The target is a bacterial MaoC family dehydratase.

Target sequence: MDSLLNYQYREDFHFTQDHVILFSEASGDTNPIHLDDKYASNTIFKQKIIHGFLGGSIFSKILGTNFPGEGTIYLKQTLSFKRPMYINTTYTAIVDVLEIDENKSRAKISTNILDTNGNIVITGEALVQHTIFKKNKV

Starting binder sequence: DEPDWADAIIDALESGDAERIRAVLEEMQAAGFFPGDPDDPPYDPNDIESMIKALRDLLQVFIQ

In silico complex, binder last:
């Protein structure tokens, strides 16, 4: 493969209520919309929703362990939260390599989460550095 | 191709116009932002205070 430009990685995932509780404990984000059934049932969602940043954390998992994987330096991330996420529900994370700076071994990567209907749940962009983007052609 | 939903909500709330508020709620339900049958929505479409609360609940998506 001559270039990773336009390379795409996809992964289906879900979060459980235990994941939400662990994230709430680790982050300190105890907002009742994520934890309290009675509170959440009185909102338009009629149930608890997942922390937006827990949803966005899947990009850290993907970039740091899958693609580019181990050795990734995660320099910047923008996130826009578009739709709620729910526990025990399948979502698809999609990352696309948009631009490569071979001299600095960096890539601009679009980072998106879609629901099963194809609706955007989270959108954003990461700047990462990894040797896989390095200029090494003779 | 999607509207800026946070702006749409804020604009509707600032208008104080029940028809504009209801229209945003209907659009967002069709776009999959909250559950319910369109004919039996999880807010009272004839009560502006109910609709305002529903829009404020929806804003929580965008401030996470």
């Amino acid at each position: 493969m001559d270039s990773l430009l336009n390379y795409q990685y996809r992964e289906d995932f879900h979060f459980t209520q235990d994941h939400v509780i662990l994230f709430s404990e680790a982050s300190g984000d105890t907002n009742p919309i994520h934890l309290d059934d009675k509170y959440a049932s009185n909102t338009i969602f009629k149930q608890k929703i997942i922390h937006g940043f827990l949803g966005g954390s899947i990009f850290s998992k993907i970039l740091g362990t899958n693609f580019p994987g181990e050795g990734t330096i995660y320099l910047k991330q923008t996130l826009s939260f578009k739709r709620p996420m729910y526990i025990n529900t399948t979502y698809t994370a999609i990352v696309d390599v948009l631009e490569i700076d071979e001299n600095k071994s960096r890539a601009k990567i679009s980072t998106n989460i879609l629901d099963t209907n194809g609706n955007i749940v989270i959108t954003g962009e990461a700047l990462v550095q990894h040797t896989i983007f390095k200029k090494n052609k003779v | 191709d999607e509207p800026d939903w946070a702006d749409a909500i804020i604009d509707a709330l600032e208008s104080g116009d029940a028809e504009r508020i209801r229209a945003v709620l209907e659009e967002m339900q069709a776009a999959g932002f909250f559950p319910g049958d369109p004919d039996d929505p999880p807010y009272d479409p004839n009560d502006i205070e109910s609709m305002i609360k529903a829009l404020r609940d929806l804003l929580q998506v965008f401030i996470q």

All structures and outcomes below are computational predictions, and none has been tested by experiment.

## Trial 1: Positions 33 and 48

The binder mutations F33→L, in a loop, and I48→P, in helix 3, were predicted to improve binding. Leucine lay against target R83 as phenylalanine had, while position 48 made no lasting target contact in either form. Proline often suits the beginning of a helix, but the contacts did not explain the gain. This variant became the parent sequence.

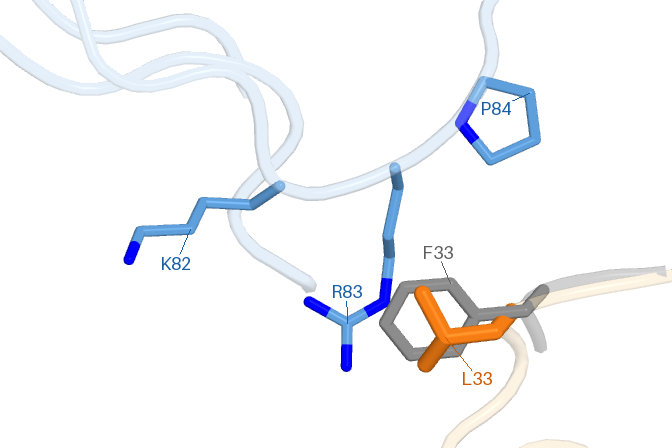
Binder F33→L beside target K82, R83 and P84, with the old side chain gray, the new one orange and the target residues blue. These views use one predicted model apiece and draw its polar contacts as dashes; the discussion ignores those that don't recur across predictions.

## Trial 2: Positions 25 and 33

With L25→I in helix 2 and L33→R, computed binding went down, and the parent sequence was kept. Position 25 lost a faint contact with target I44. The new arginine hydrogen-bonded to the backbone of target K82 but placed a positive charge near target R83, which lost its salt bridge to binder E2 and its hydrogen bond to the backbone of binder A31. Charge repulsion may have outweighed the added bond.

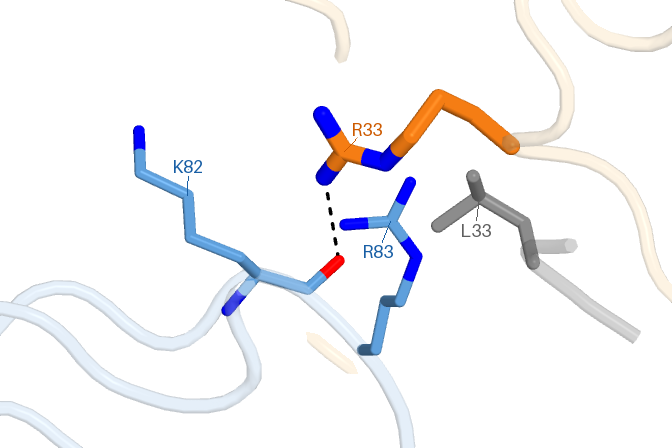
Binder L33→R with target K82 and R83.

## Trial 3: Positions 6 and 7

For A6→E and D7→E, both in helix 1, the predicted effect was positive, and both were carried forward. Neither position engaged the target consistently, before or after. Glutamate favors helices more than aspartate does, and the pair added negative charge, so an indirect effect was plausible.

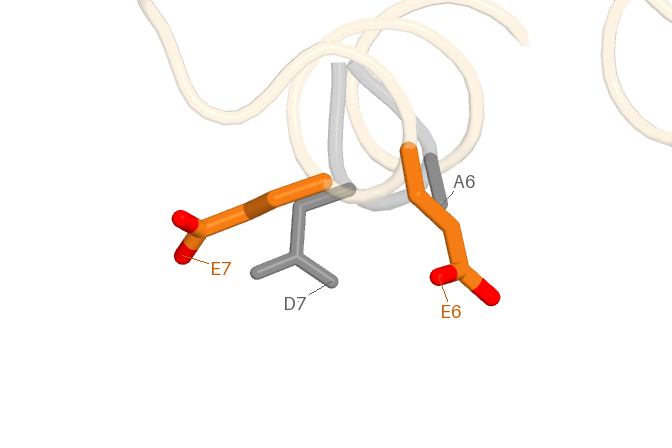
Binder A6→E and D7→E, with no target residue near enough to draw.

## Trial 4: Positions 11 and 33

D11→E in helix 1 and the reversion L33→F increased predicted affinity, giving a new parent sequence. Position 11 stayed off the interface, and position 33 still rested on target R83. Binder P35 gained contact with target K46, and binder Y43 with target I44. The aromatic ring may have helped settle this loop, although its effect could not be separated from that of the glutamate.

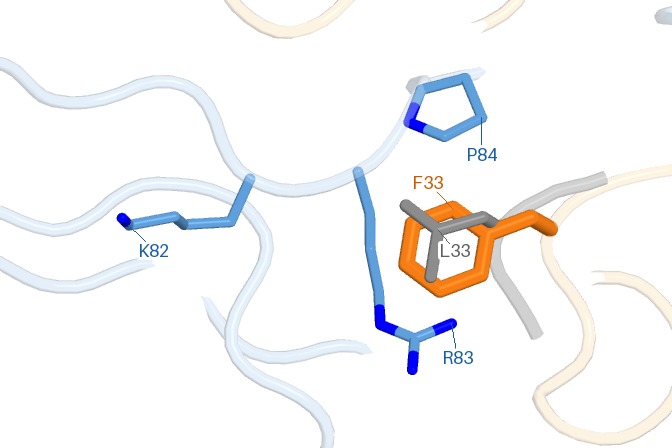
Binder L33→F next to target K82, R83 and P84.

## Trial 5: Positions 42 and 52

The loop mutation P42→D, with I52→A in helix 3, was predicted to impair binding severely, and both were discarded. The proline had packed against target I44 and K46. In the variant, binder D42 and D40 formed salt bridges to that lysine instead, and binder P35 lost touch with it. Exposed salt bridges may have been a poor exchange for packing. Position 52 had no regular target contact, but shrinking it could have loosened the fold.

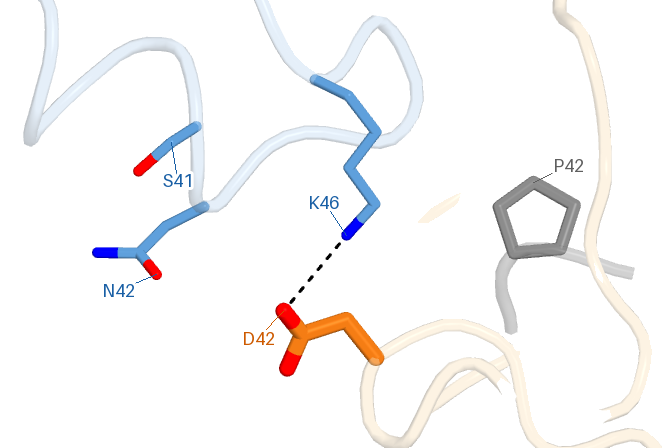
Binder P42→D near target S41, N42 and K46, with the old binder laid onto the new pose.

## Trial 6: Positions 31 and 61

Predicted affinity decreased with A31→Q in helix 2 and V61→Y in helix 3, so neither was kept. Position 31 retained its backbone hydrogen bond to target R83. Tyrosine preserved the valine's contacts with target F45, R83 and P84, reached target I49 and F81, and hydrogen-bonded to the target R83 backbone. However, binder P35 parted from target K46, and binder Q64 lost a hydrogen bond to the backbone of target G52. The larger ring may have displaced other parts of the interface.

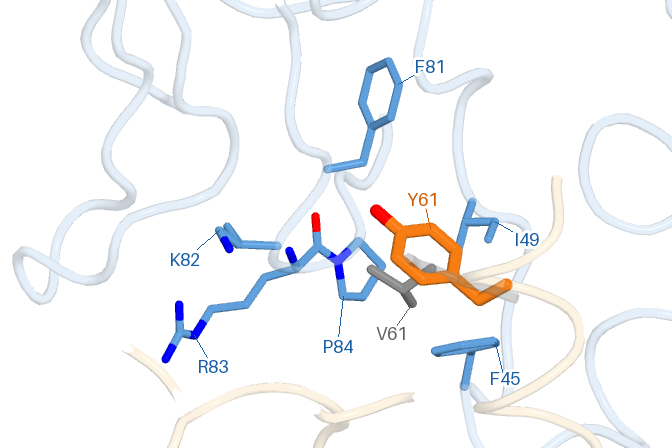
Binder V61→Y among target F45, I49, F81, K82, R83 and P84.

## Trial 7: Positions 61 and 62

V61→Q and F62→V, neighbors in helix 3, sent computed binding far down and were dropped. Glutamine touched target I33 and F45 but gave up target R83 and P84. Binder F62 had leaned on target K82, whereas valine only grazed target F81 and K82. Adding polarity at one position and removing bulk at the next probably weakened a shared nonpolar patch.

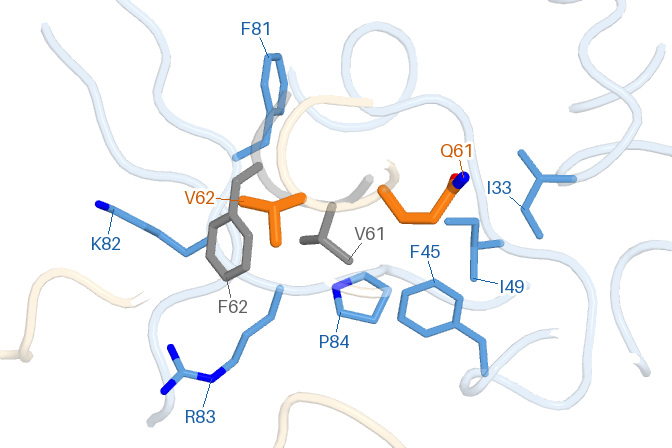
Binder V61→Q and F62→V with target I33, F45, F81, K82, R83 and P84.

## Trial 8: Positions 2 and 34

The loop mutations E2→N and F34→V had a strongly negative predicted effect and were not retained. In the parent sequence, E2 formed a salt bridge with target R83, and F34 covered target I44. The variant could not be placed reliably, so its contacts were unknown. Loss of the charge, the ring or both could have been responsible.

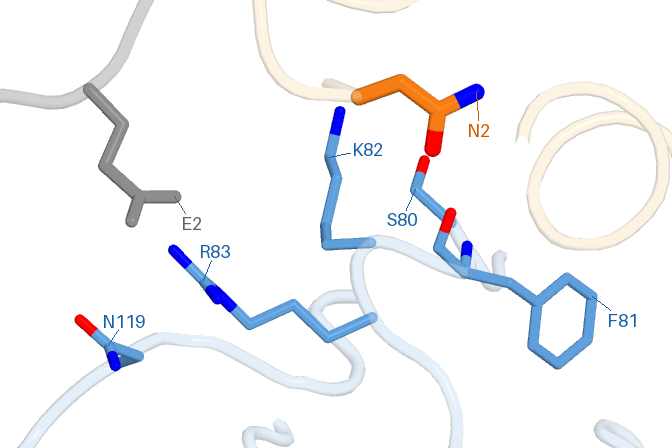
Binder E2→N near target K82, R83 and N119, with the variant laid onto the earlier design's pose.

## Trial 9: Positions 2 and 42

When E2→Y was paired with P42→D, predicted affinity decreased sharply, and the parent sequence stood. The mutations removed the acidic partner of target R83 and the proline that met target I44 and K46. No dependable bound arrangement emerged. Both positions had figured in earlier large losses, though always alongside another mutation.

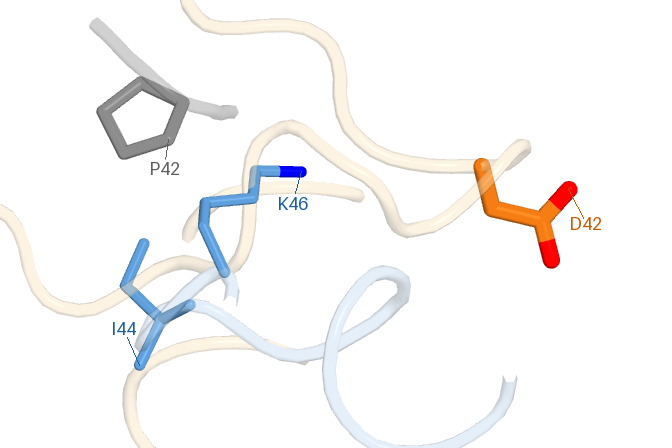
Binder P42→D near target I44 and K46, with the variant superimposed on the earlier design's pose.

## Trial 10: Positions 7 and 23

E7→D in helix 1 and A23→E in helix 2 were predicted to impair binding and were set aside. Neither site held a target contact in either version. Elsewhere, binder Q64 switched its hydrogen bond from the backbone of target G52 to target H34. Reduced helix stability was one possibility, but the contacts offered no clear cause.

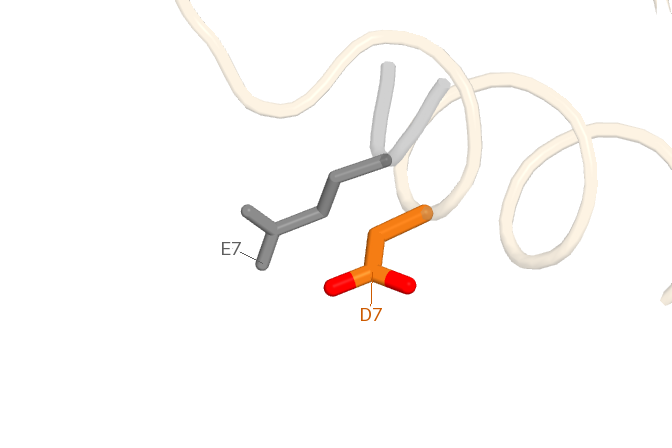
Binder E7→D, with no target residue close enough to show.

## Trial 11: Positions 58 and 64

Computed binding went down steeply with L58→E in helix 3 and Q64→M at the C terminus, and the pair was rejected. The leucine had sat against target I44 and F45, while the glutamine had touched target F81 and bonded to the target G52 backbone. The variant's placement was too uncertain to interpret. A charge would probably be costly on that hydrophobic patch, and methionine lacks glutamine's hydrogen-bonding amide.

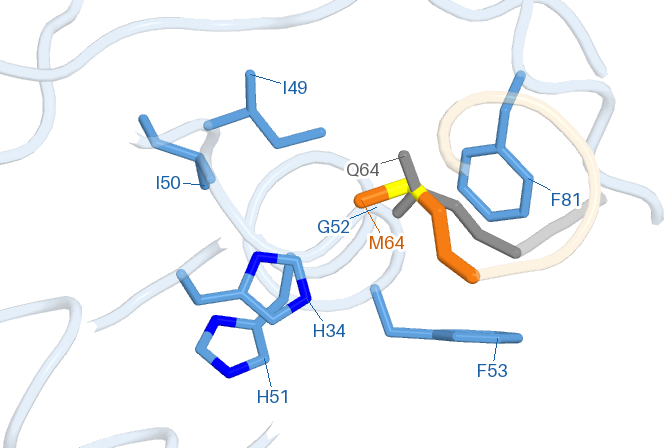
Binder Q64→M with target H34, H51, G52 and F81.

## Trial 12: Positions 34 and 62

F34→A and F62→V greatly decreased predicted affinity, leaving the parent sequence unchanged. Alanine still reached target I44, though with much less surface to offer. Valine again only brushed target F81 and K82, while binder F33 picked up contact with the lysine. The result suggested that the size of a contact mattered as well as its presence.

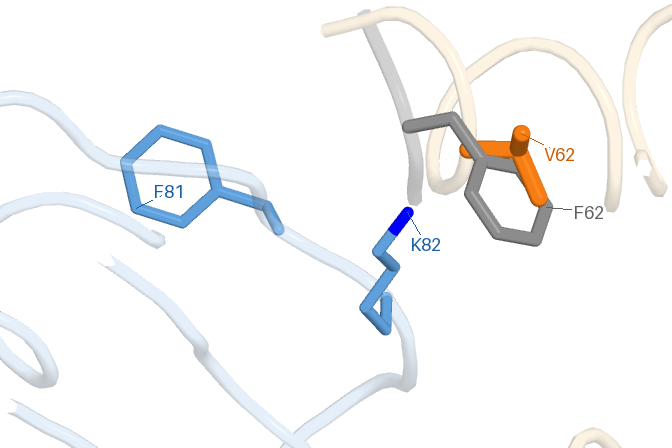
Binder F62→V beside target F81 and K82.

## Trial 13: Positions 34 and 62 again

The predicted effect of F34→W with F62→Q was negative, and neither was adopted. Tryptophan stayed on target I44, but glutamine scarcely reached target F81 and K82. Binder P35 lost target F45 and K46, and binder Q64 lost its bond to target G52. The decline was smaller than in trial 12, perhaps because position 34 remained aromatic, although position 62 also differed.

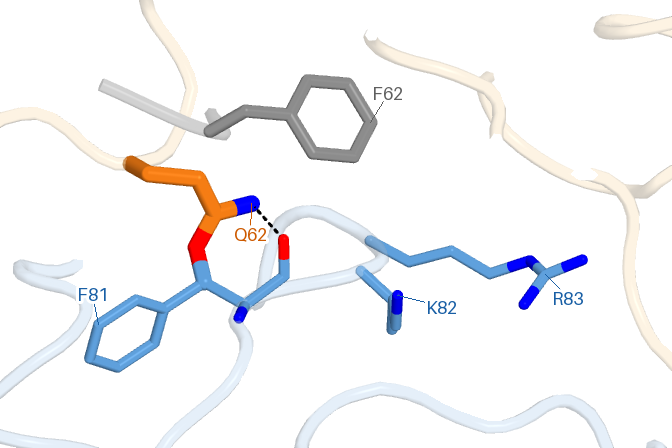
Binder F62→Q near target F81, K82 and R83, with the old binder laid onto the new pose.

## Trial 14: Positions 21 and 63

With I21→M in helix 2 and I63→R in the C-terminal loop, computed binding went up, and both joined the parent sequence. Neither position had a persistent target contact before or after, but binder Q64 now packed against target G52 as well as bonding to it. A subtle adjustment of the fold or the tail may have been involved.

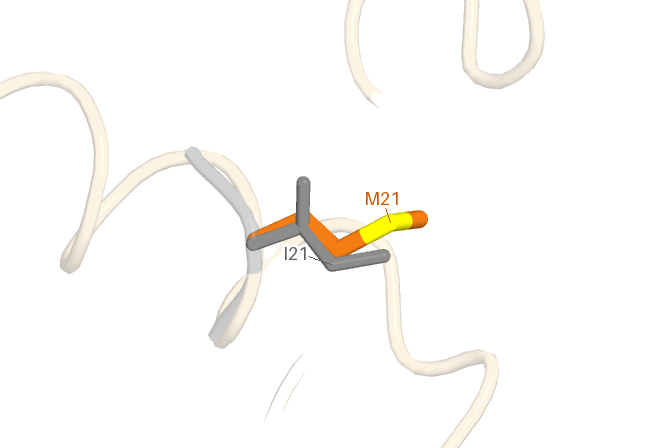
Binder I21→M, with no target residue within drawing range.

## Trial 15: Positions 57 and 62

D57→A and F62→W, both in helix 3, were predicted to impair binding greatly and were discarded. The aspartate had lain against target T43 and I44 and hydrogen-bonded to the latter's backbone, which an alanine side chain cannot do. Tryptophan might also have fitted poorly beside target K82. Without a trustworthy model of the complex, both explanations remained tentative.

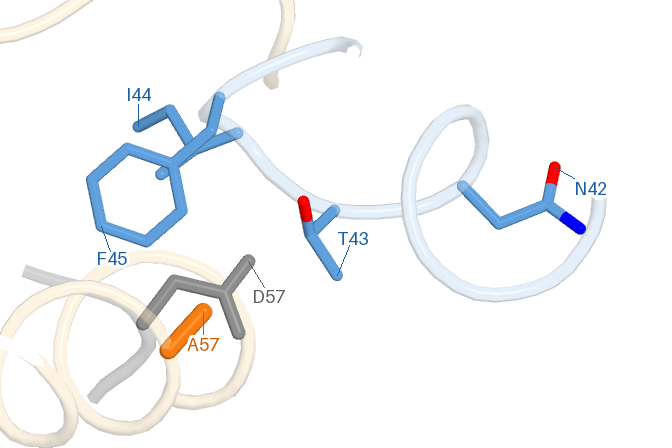
Binder D57→A with target N42, T43, I44 and F45.

## Trial 16: Positions 33 and 64

F33→Y and Q64→Y brought a large decrease in predicted affinity and were not carried forward. Binder Y33 kept contact with target R83 and added target K82. Binder Y64 hydrogen-bonded to target N31, abandoning the glutamine's site on target G52 and F81. The loop contacts gained in trial 4 also disappeared. Tyrosine may have been too bulky for the site that glutamine had occupied.

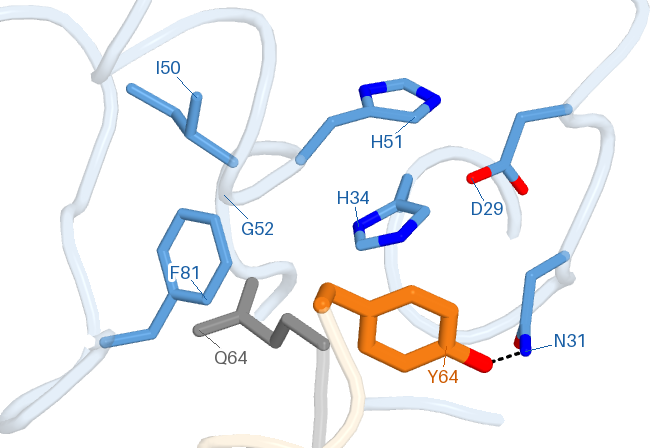
Binder Q64→Y among target N31, H34, G52 and F81.

## Trial 17: Positions 32 and 43

For the loop mutations G32→E and Y43→I, the predicted effect was strongly negative, so the parent sequence was retained. Glycine had only skimmed target R83, and glutamate found a hydrogen bond to target N117. Isoleucine, however, kept little of the tyrosine's contact with target I44, and binder P42 came away from target I44 and K46. Losing either glycine's flexibility or the aromatic ring could have reshaped the loop.

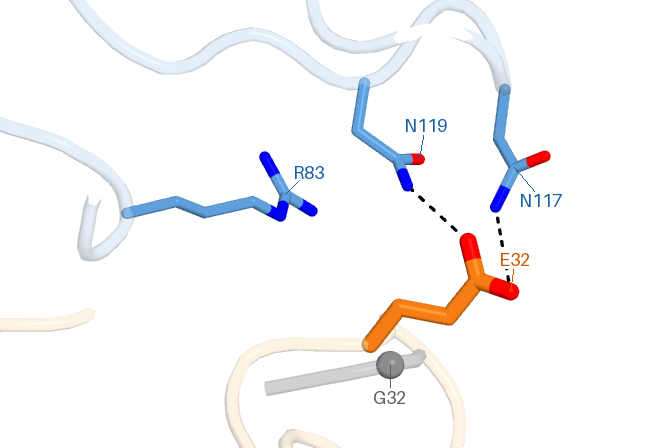
Binder G32→E near target R83, N117 and N119.

## Trial 18: Positions 35 and 57

After P35→Y in the loop and D57→S in helix 3, computed binding went far down, and both were dropped. Position 35 moved from target F45 and K46 to target Y86, and the nearby binder backbone formed hydrogen bonds to target Y86 and N119. Serine still touched target I44 but lost the backbone hydrogen bond and the contact with target T43. The new interactions apparently did not replace the old ones.

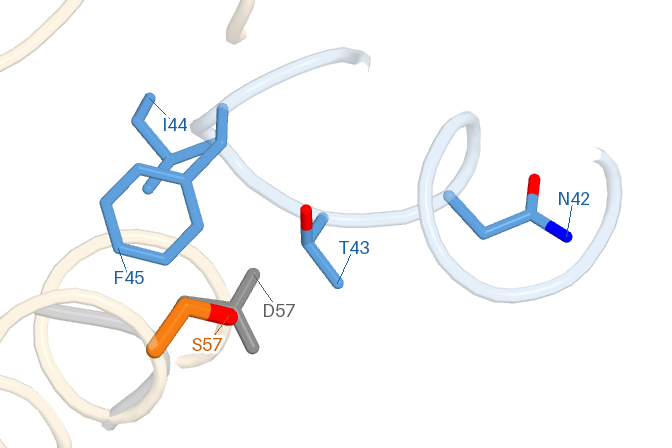
Binder D57→S alongside target N42, T43, I44 and F45.

## Trial 19: Positions 34 and 35

The adjacent loop mutations F34→V and P35→F were predicted to impair binding severely and were rejected. Valine left target I44 for a marginal contact with target Y86. The new phenylalanine took over target I44, giving up the proline's contacts with target F45 and K46, and binder P42 also lost that lysine. Moving the ring along by one residue seemed to put the loop out of register.

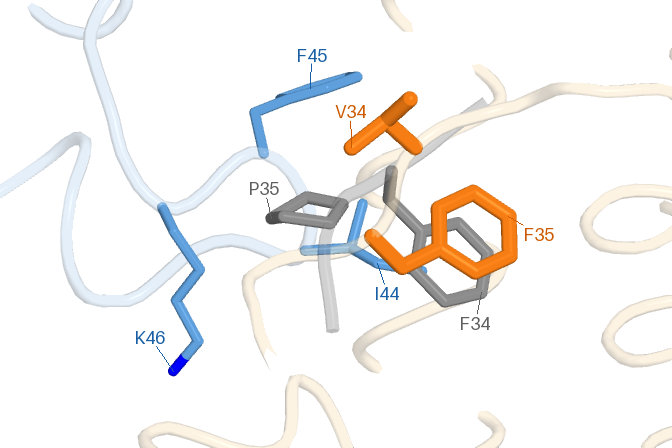
Binder P35→F and F34→V with target I44, F45 and K46.

## The resulting design

The best design was the parent sequence established in trial 14: DEPDWEEAIIEALESGDAERMRAVLEEMQAAGFFPGDPDDPPYDPNDPESMIKALRDLLQVFRQ

Its predicted binding was far better than that of the starting design, and its interface was modelled with confidence. It carried A6→E, D7→E, D11→E, I21→M, I48→P and I63→R. None of these residues contacted the target steadily, so any benefit was presumably indirect, and the paired mutations left individual contributions unresolved.

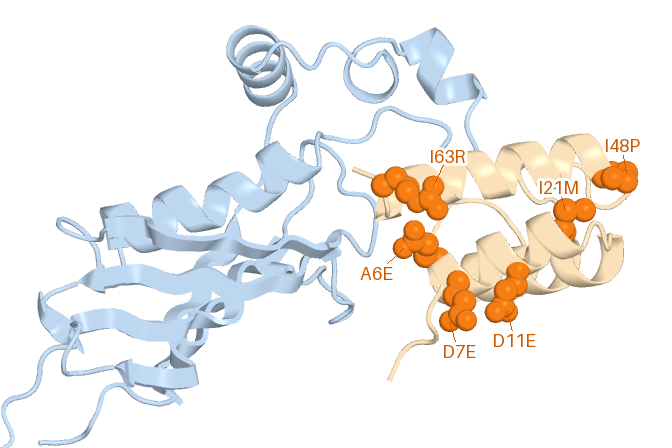
The whole final complex, with the target pale blue, the binder pale orange and the side chains that differ from the start as orange spheres.

## What the target wants from a binder

The predictions favored hydrophobic cover over target I44 and F45 and the neighboring K46. The binder supplied this through aromatic F34 and Y43, prolines P35 and P42, and aliphatic A54, L58 and V61. Hydrogen bonds to the target backbone accompanied the packing, from binder D57 to target I44 and from binder K53 to target N42.

Around target R83, the favored binder offered an acid at position 2, a backbone hydrogen bond from position 31, and nonpolar side chains at 33 and 61, with a compact valine at the latter. Phenylalanine at 62 suited target K82, and glutamine at 64 suited target G52 and F81.

Predicted affinity decreased in variants that put a positive charge beside target R83, introduced acids at binder positions 42 or 58, shortened binder D57, or removed the binder's rings at 34, 43 or 62. New polar contacts repeatedly failed to offset the loss of existing ones. The predictions favored preserving the interface side chains and seeking gains in the scaffold that supports them.